Client: A tyrosine stands out at this site, near a helix crowded with lysines. The target is a HEPN domain-containing protein from Bacteroidales: MKYKSEENFKAANLLITNNMYAASIHCSYYSCFQLSKYLLKALYDIDYATQESESSGKDSHYYVINEISNKIDPISHIAYIDYNSFIAKLKKLRKKADYSVEAILEEEAVKAYQWADKVMTILNTKH

My starting minibinder, the first incumbent, is: SNARVALEIARLIQEAFDLLAAGKIEEAVTVLRQIFAIAKENYGGRSPSVDRKIREVEEILRRPPTATEIVRGANLLFDIEDQ

Structure prediction before any mutation:
Amino acid sequence: MKYKSEENFKAANLLITNNMYAASIHCSYYSCFQLSKYLLKALYDIDYATQESESSGKDSHYYVINEISNKIDPISHIAYIDYNSFIAKLKKLRKKADYSVEAILEEEAVKAYQWADKVMTILNTKH
Amino acid sequence: SNARVALEIARLIQEAFDLLAAGKIEEAVTVLRQIFAIAKENYGGRSPSVDRKIREVEEILRRPPTATEIVRGANLLFDIEDQ
């Protein structure tokens, strides 16, 4: 899961340079989501089978985001708020990329990449 | 139509988190109540999973929520269409 996260983060930047902005936003988001899943397993002993079972085998990301958030909060309440804020911004752009007929702009993909970098920094701090 | 609702909920969630970051708990609660009303109107009755999330947020809103409860409520409503 950690290698998939790193691969997606690198891919997000390469996709921007190739004018693939919607795909870049997906990779920016999934890099953060996959690192969150990895840390739940590696640091908090919640294996991937449990994470999938608690998510009901559906595409719901709530369990992972909520559980990692609850691990961040005691370390830094500020980091907890920032994690949830940046994740929400990423999810908003992912929903736009999925649902809107409007073209995704380069500046939106760049912002998503920058927000993903902030999330990755929060998740890698003191873990 | 559901796309517009989903994007509006996402915008309001971003606003709620910005208010929380600024320490404006009461204003964030007001925004969460807006998100709840929109979600209930547009997604209520769609499935047992969706209705459970709506009821969980309704319970959070029965009394003044903490910052942590506001974040939890927002995240429940954010994922409602993925259930």

Consultant: That tyrosine is the target's Y62, and the lysines are K89, K91, K92, K95 and K96. Binder helix 1 runs along the lysine-rich stretch, while helix 4 spans from there to Y62. Every structure and binding verdict here is computed, not measured.

Client: True or false: A10→E in the binder strengthens binding.

Consultant: False; predicted binding gets much weaker. A10, in helix 1, sits against the target's K92. Glutamate might seem a natural partner for lysine, but the candidate finds no reliable docking position, perhaps for lack of room.

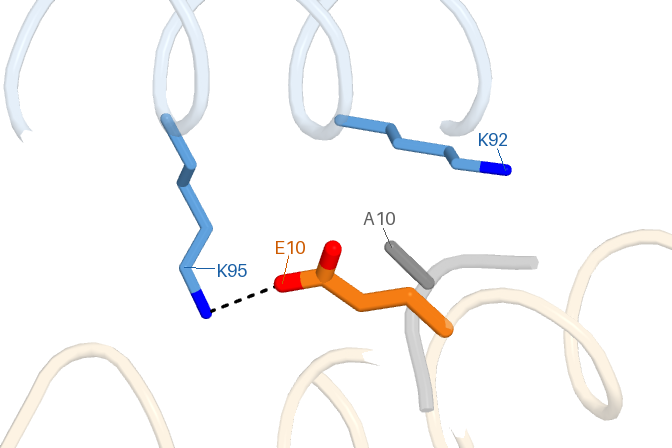
A10→E near target K92 and K95, with the old side chain gray, the new one orange and target residues blue. Only one of the repeated predictions is pictured each time, with dashes for its possible hydrogen bonds; the discussion ignores those that don't recur across predictions.

Client: Claim: the F78→W candidate is a better binder than the incumbent. Agree or disagree?

Consultant: Disagree; it is predicted to bind worse. F78, in helix 4, lies against the target's A88, K91 and K95, whose lysine stems offer greasy surface. Tryptophan loses K95, and binder R72 and D79 lose hydrogen bonds to target Y62. The larger ring may shift the helix.

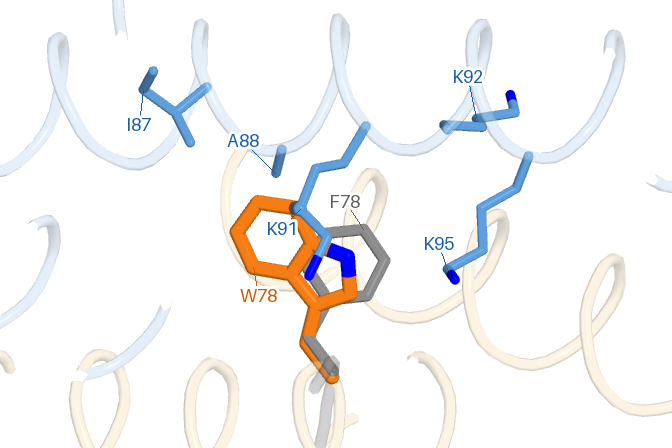
F78→W among target A88, K91, K92 and K95.

Client: Does F78→K bind more tightly than the incumbent?

Consultant: No; modelled binding is far weaker, with no dependable complex. Trading the ring for a positive charge beside the target's K91 and K95 probably both loses packing and adds repulsion.

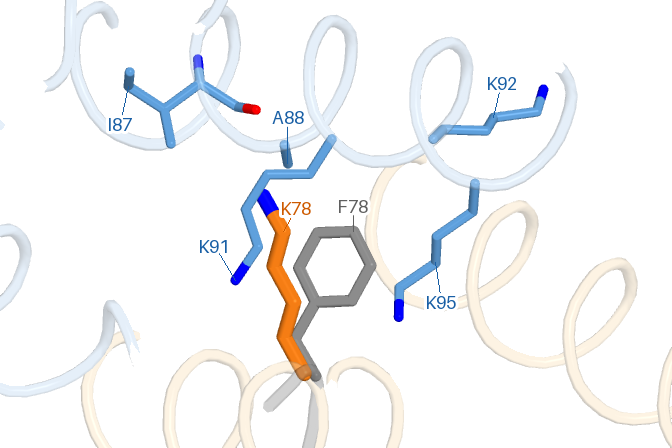
F78→K, laid onto the earlier pose, near target A88, K91 and K95.

Client: I'm thinking about F78→V. Worth it?

Consultant: Probably not; binding is predicted to fall sharply, and the docking is again uncertain. Valine is hydrophobic, but likely too short to cover the target surface that phenylalanine reaches.

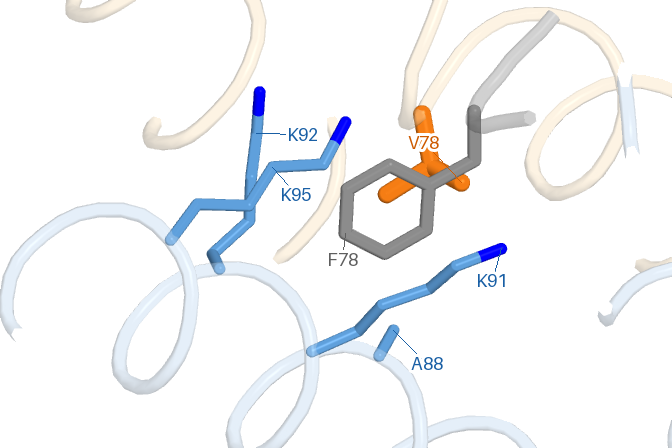
F78→V beside target A88, K91 and K95.

Client: True or false: A3→S strengthens binding.

Consultant: False; predicted binding is essentially unchanged. Early in helix 1, alanine grazes the target's Y99, and serine makes fuller contact. Binder D82 gains a hydrogen bond to Y99, while binder D79 trades target Y62 for a salt bridge with K95. These shifts may cancel, and the incumbent stays.

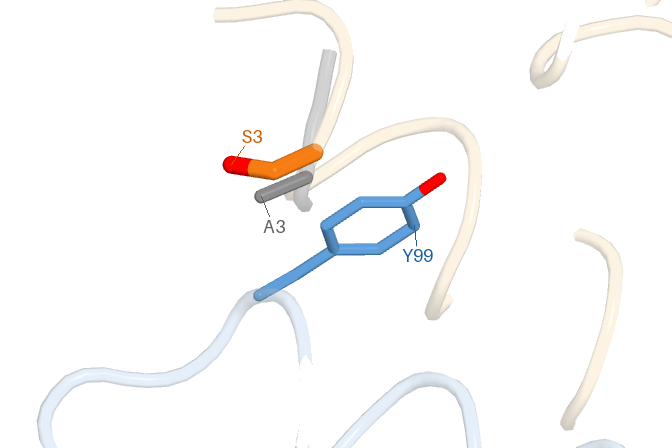
A3→S next to target Y99.

Client: Claim: A67→S/Q83→H beats the incumbent. Agree or disagree?

Consultant: Agree, it is predicted to bind better, and both mutations carry forward. In helix 4, serine's hydroxyl turns a faint contact with the target's H77 into a hydrogen bond. At the binder's tail, histidine rests against target K58, which glutamine only brushes. Binder K53 also gains a salt bridge with target D59, though binder D79 leaves Y62. Neither mutation can take the credit alone.

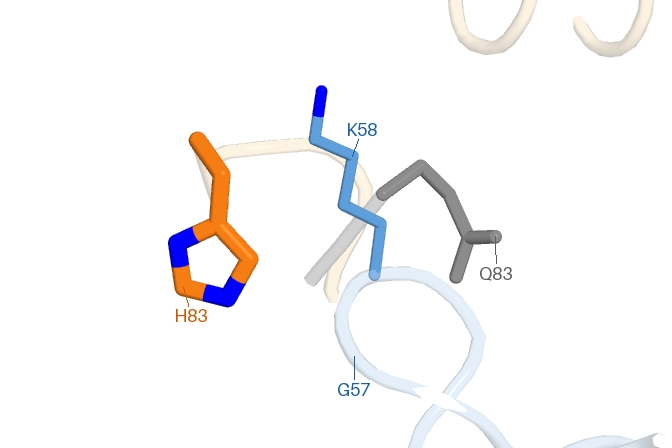
Q83→H near target G57 and K58, with the old binder laid onto the new pose.

Client: Does S67→M bind more tightly than this incumbent?

Consultant: No; predicted binding is much weaker. Methionine touches the target's H77 and I81 but gives up the hydrogen bond to H77. Neighbouring binder T68 loses its bonds to target D73 and Y80, suggesting that bulk here pries away this end of helix 4.

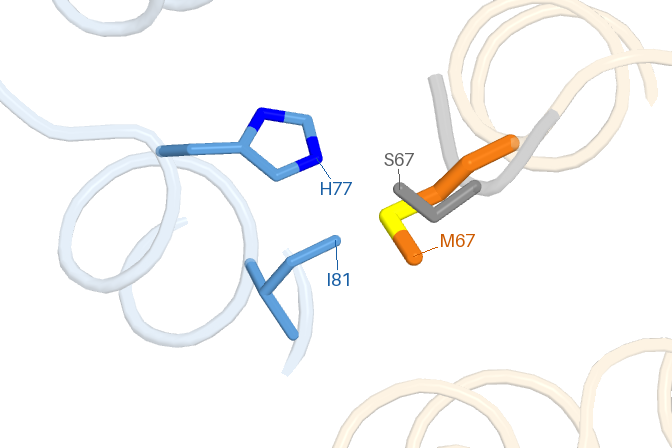
S67→M against target H77 and I81.

Client: What about I13→M? Worth it?

Consultant: Probably not; a large drop in binding is expected. In helix 1, isoleucine just skims the target's A88, and methionine makes no lasting contact. Binder R11 loses target K92, and binder D79 its salt bridge to K95. Such marginal contact at position 13 leaves the size of the drop unexplained.

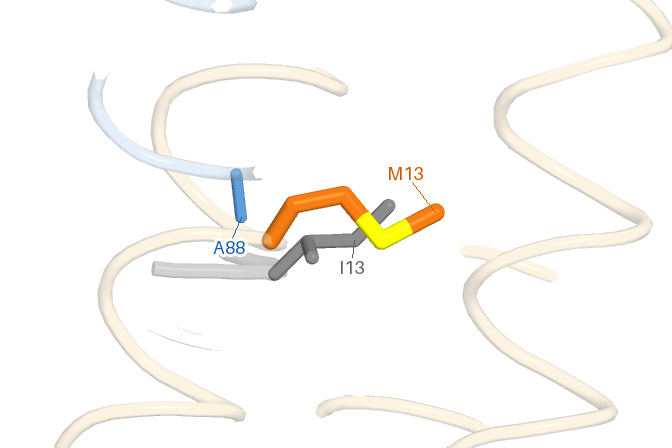
I13→M near target A88.

Client: True or false: F78→R strengthens binding.

Consultant: False; computed binding gets far weaker, and no trustworthy arrangement emerges. Like lysine, arginine replaces the ring with a positive charge that the target's K91 and K95 probably repel.

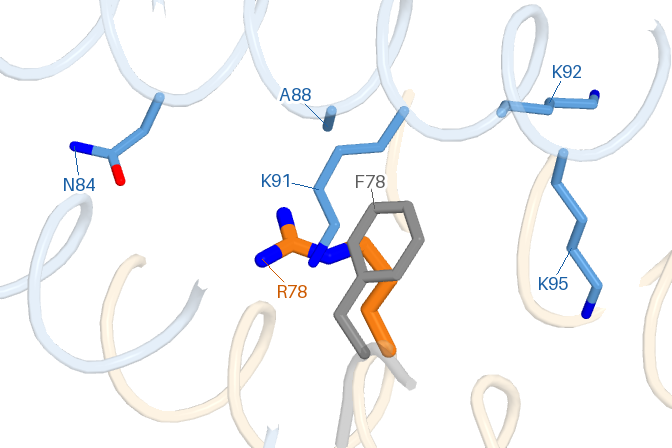
F78→R near target A88, K91 and K95.

Client: Claim: N75→Q is better than the incumbent. Agree or disagree?

Consultant: Disagree; it is predicted to bind much worse. Both amides, midway along helix 4, touch the target's Y62 and hydrogen-bond to N84. But with glutamine, binder L7 loses target K95 and K96, and binder R11 loses K92. Keeping that bond with a longer side chain may tilt the binder.

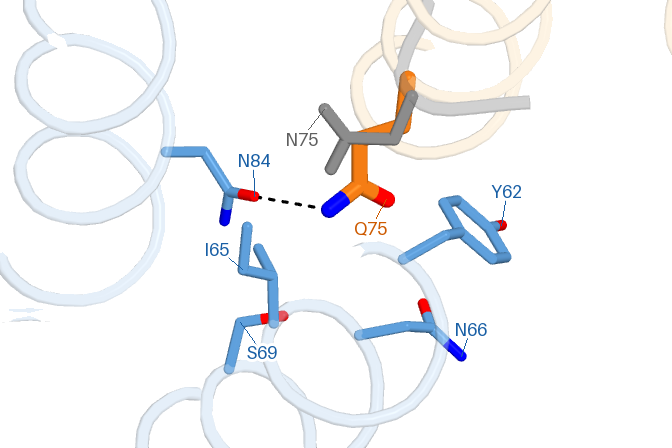
N75→Q near target Y62 and N84.

Client: Does F78→M bind more tightly than the incumbent?

Consultant: No; modelled binding is weaker. Methionine keeps the target's A88 and K91, but meets K95 through a backbone hydrogen bond instead of packing. Binder A3 and L7 also lose their target contacts. A flexible chain seems an incomplete substitute for the flat ring.

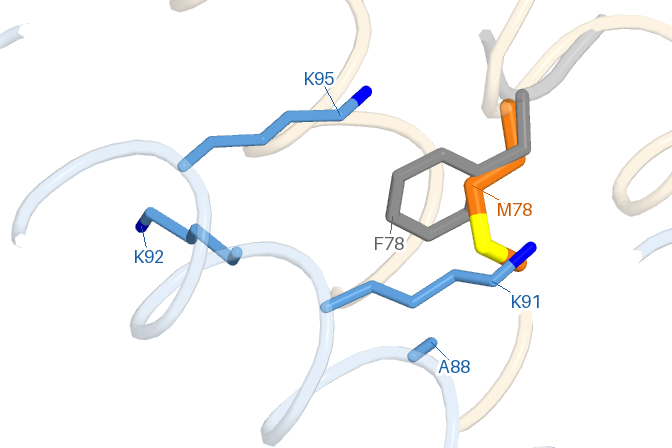
F78→M among target A88, K91 and K95.

Client: I'm considering A10→Q. Worth it?

Consultant: Probably not; binding is predicted to fall. Alanine nestles against the target's K92, whereas glutamine only grazes K92 and K95, and binder A3 and L7 come away. Since glutamate also loses here, I infer that helix 1 needs a small residue to approach closely.

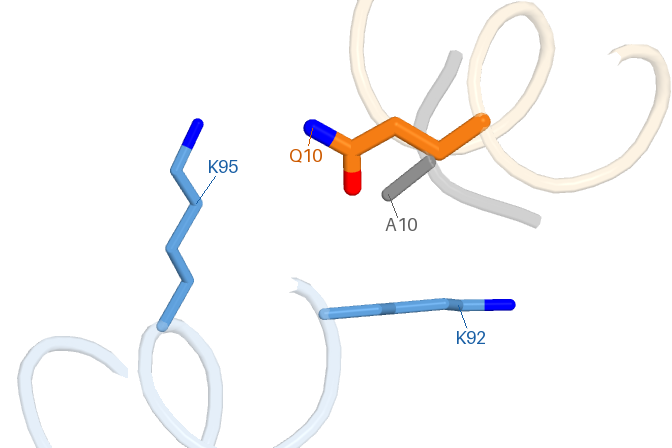
A10→Q near target K92 and K95.

Client: True or false: L7→V/L20→P strengthens binding.

Consultant: False; predicted binding gets far weaker, without a credible docked structure. In the incumbent, L7 leans on the target's K95 and K96, and L20 lightly meets I81. Valine shortens the reach and proline can disrupt helix 1, so either or both could be responsible.

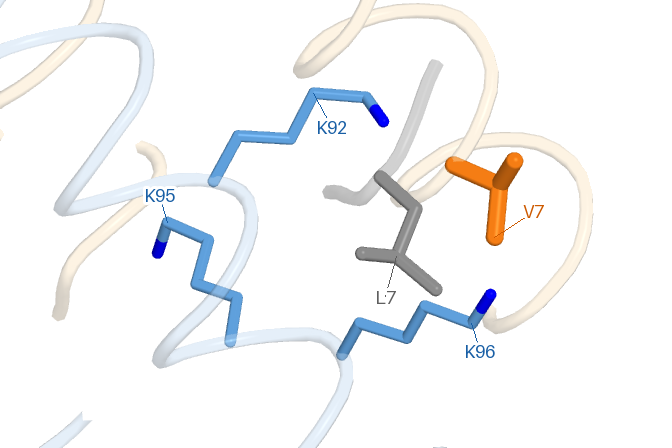
L7→V, laid onto the earlier pose, near target K92, K95 and K96.

Client: Claim: H83→W is better than the incumbent. Agree or disagree?

Consultant: Disagree; it is expected to bind much worse. Tryptophan abandons histidine's contact with the target's K58 and only brushes D59. Binder K53 and D79 lose their salt bridges to target D59 and K95, although binder D82 gains one with R94. The bigger ring may fit poorly beside this target loop.

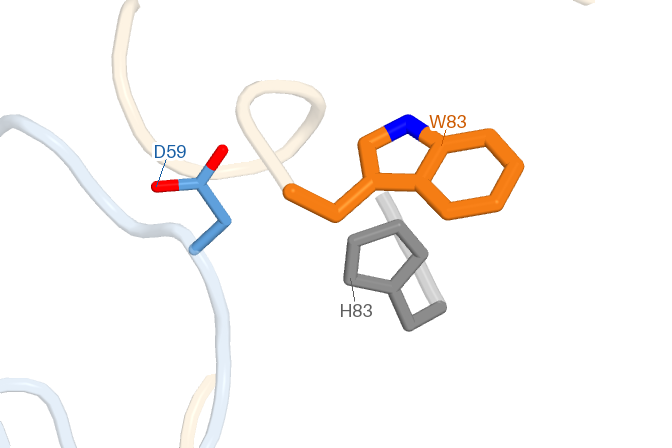
H83→W near target D59, with the old binder laid onto the new pose.

Client: Does S67→E/N75→I bind more tightly than the incumbent?

Consultant: No; computed binding is far weaker, and the placement is unreliable. The candidate replaces the helix 4 residues that hydrogen-bond to the target's H77 and N84. Glutamate may be too long and isoleucine cannot make that side-chain bond, but their effects are inseparable here.

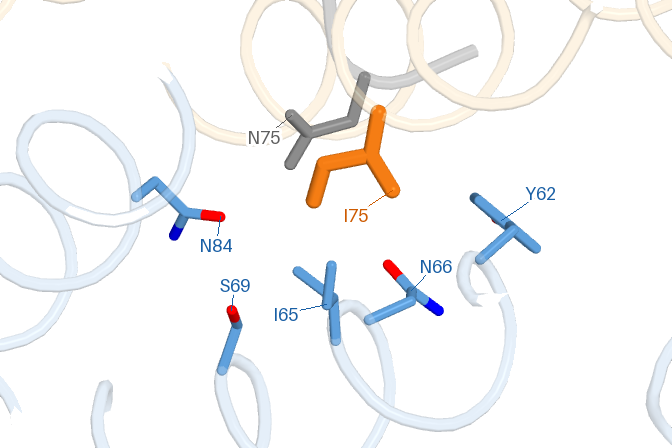
N75→I near target Y62 and N84.

Client: How about R11→D? Worth it?

Consultant: Probably, yes. A gain in binding is predicted, and the mutation joins the incumbent. In helix 1, arginine lies against the target's K92, positive beside positive. Aspartate forms a salt bridge with it instead, which apparently outweighs losing the bridge from binder K53 to target D59.

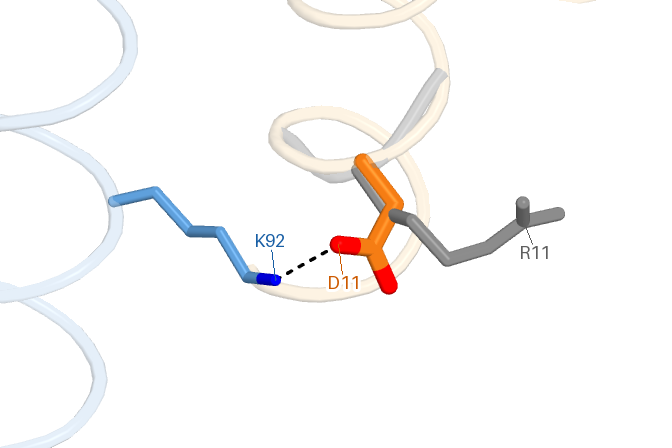
R11→D beside target K92.

Client: True or false: Q14→K strengthens binding.

Consultant: False; predicted binding gets much weaker. Glutamine, one turn further along helix 1, contacts the target's K89 and K92. Lysine keeps only K89, and its charge is probably unwelcome between them.

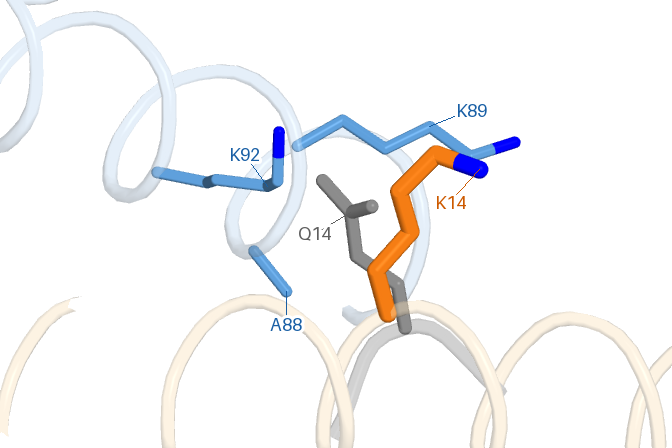
Q14→K near target A88, K89 and K92.

Client: Claim: Q14→V is better than the incumbent. Agree or disagree?

Consultant: Agree, it is predicted to bind far better, and it carries forward. Valine keeps the target's K89 and K92 and adds A88. A compact hydrophobic group seems to suit this hollow of alanine and lysine stems better than a long polar or charged one.

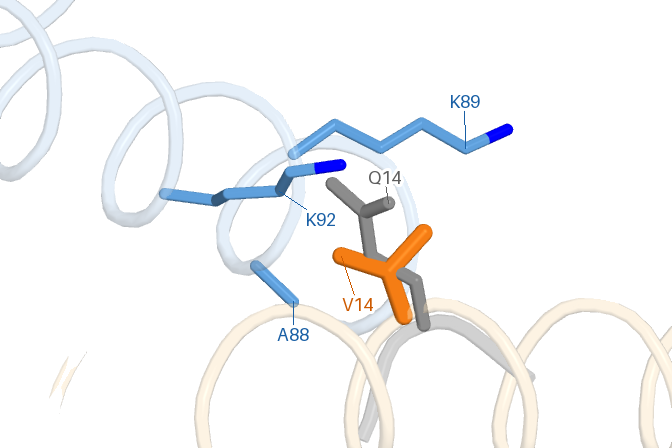
Q14→V against target A88, K89 and K92.

Client: Does N75→L/L76→D bind more tightly than the incumbent?

Consultant: No; modelled binding is weaker. In helix 4, leucine at 75 still touches the target's Y62 but loses the hydrogen bond to N84. Aspartate at 76 swaps hydrophobic contact with Y62 for a hydrogen bond. Either exchange could account for the loss.

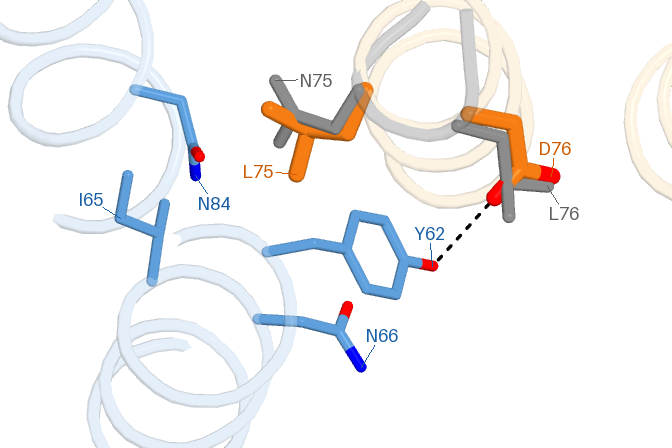
N75→L/L76→D around target Y62 and N84.

Client: Which design comes out best overall?

Consultant: The one carrying R11→D/Q14→V/A67→S/Q83→H. It is predicted to bind far better than the start, with a confidently modelled interface. Its sequence is: SNARVALEIADLIVEAFDLLAAGKIEEAVTVLRQIFAIAKENYGGRSPSVDRKIREVEEILRRPPTSTEIVRGANLLFDIEDH

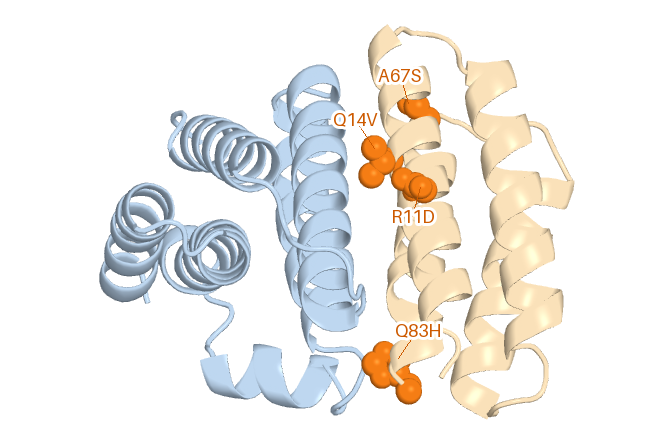
The final complex, with the target pale blue, the binder pale orange and side chains that differ from the start as orange spheres.

Client: So what does this target want from a binder?

Consultant: Along the target's lysine-rich helix, the predictions favor hydrophobic groups against the stems and acids at the charged tips. On the binder, that means L7, a small A10, compact V14, F17 and especially F78, which outranks every replacement tried. Binder D11, D18, D79 and E81 supply the salt bridges.

Elsewhere they favor short polar side chains: binder S67, T68 and N75 bond to target H77, D73 and N84 respectively. Binder V71 and L76 cover the target's Y80 and Y62, and binder H83 meets target K58, though its benefit is seen only together with S67.

They disfavor positive charge at binder positions 11, 14 and 78, methionine at 13, and bulkier side chains at 10, 67, 75 and 83. Even an acid beside a lysine appears to help only where there is room for it.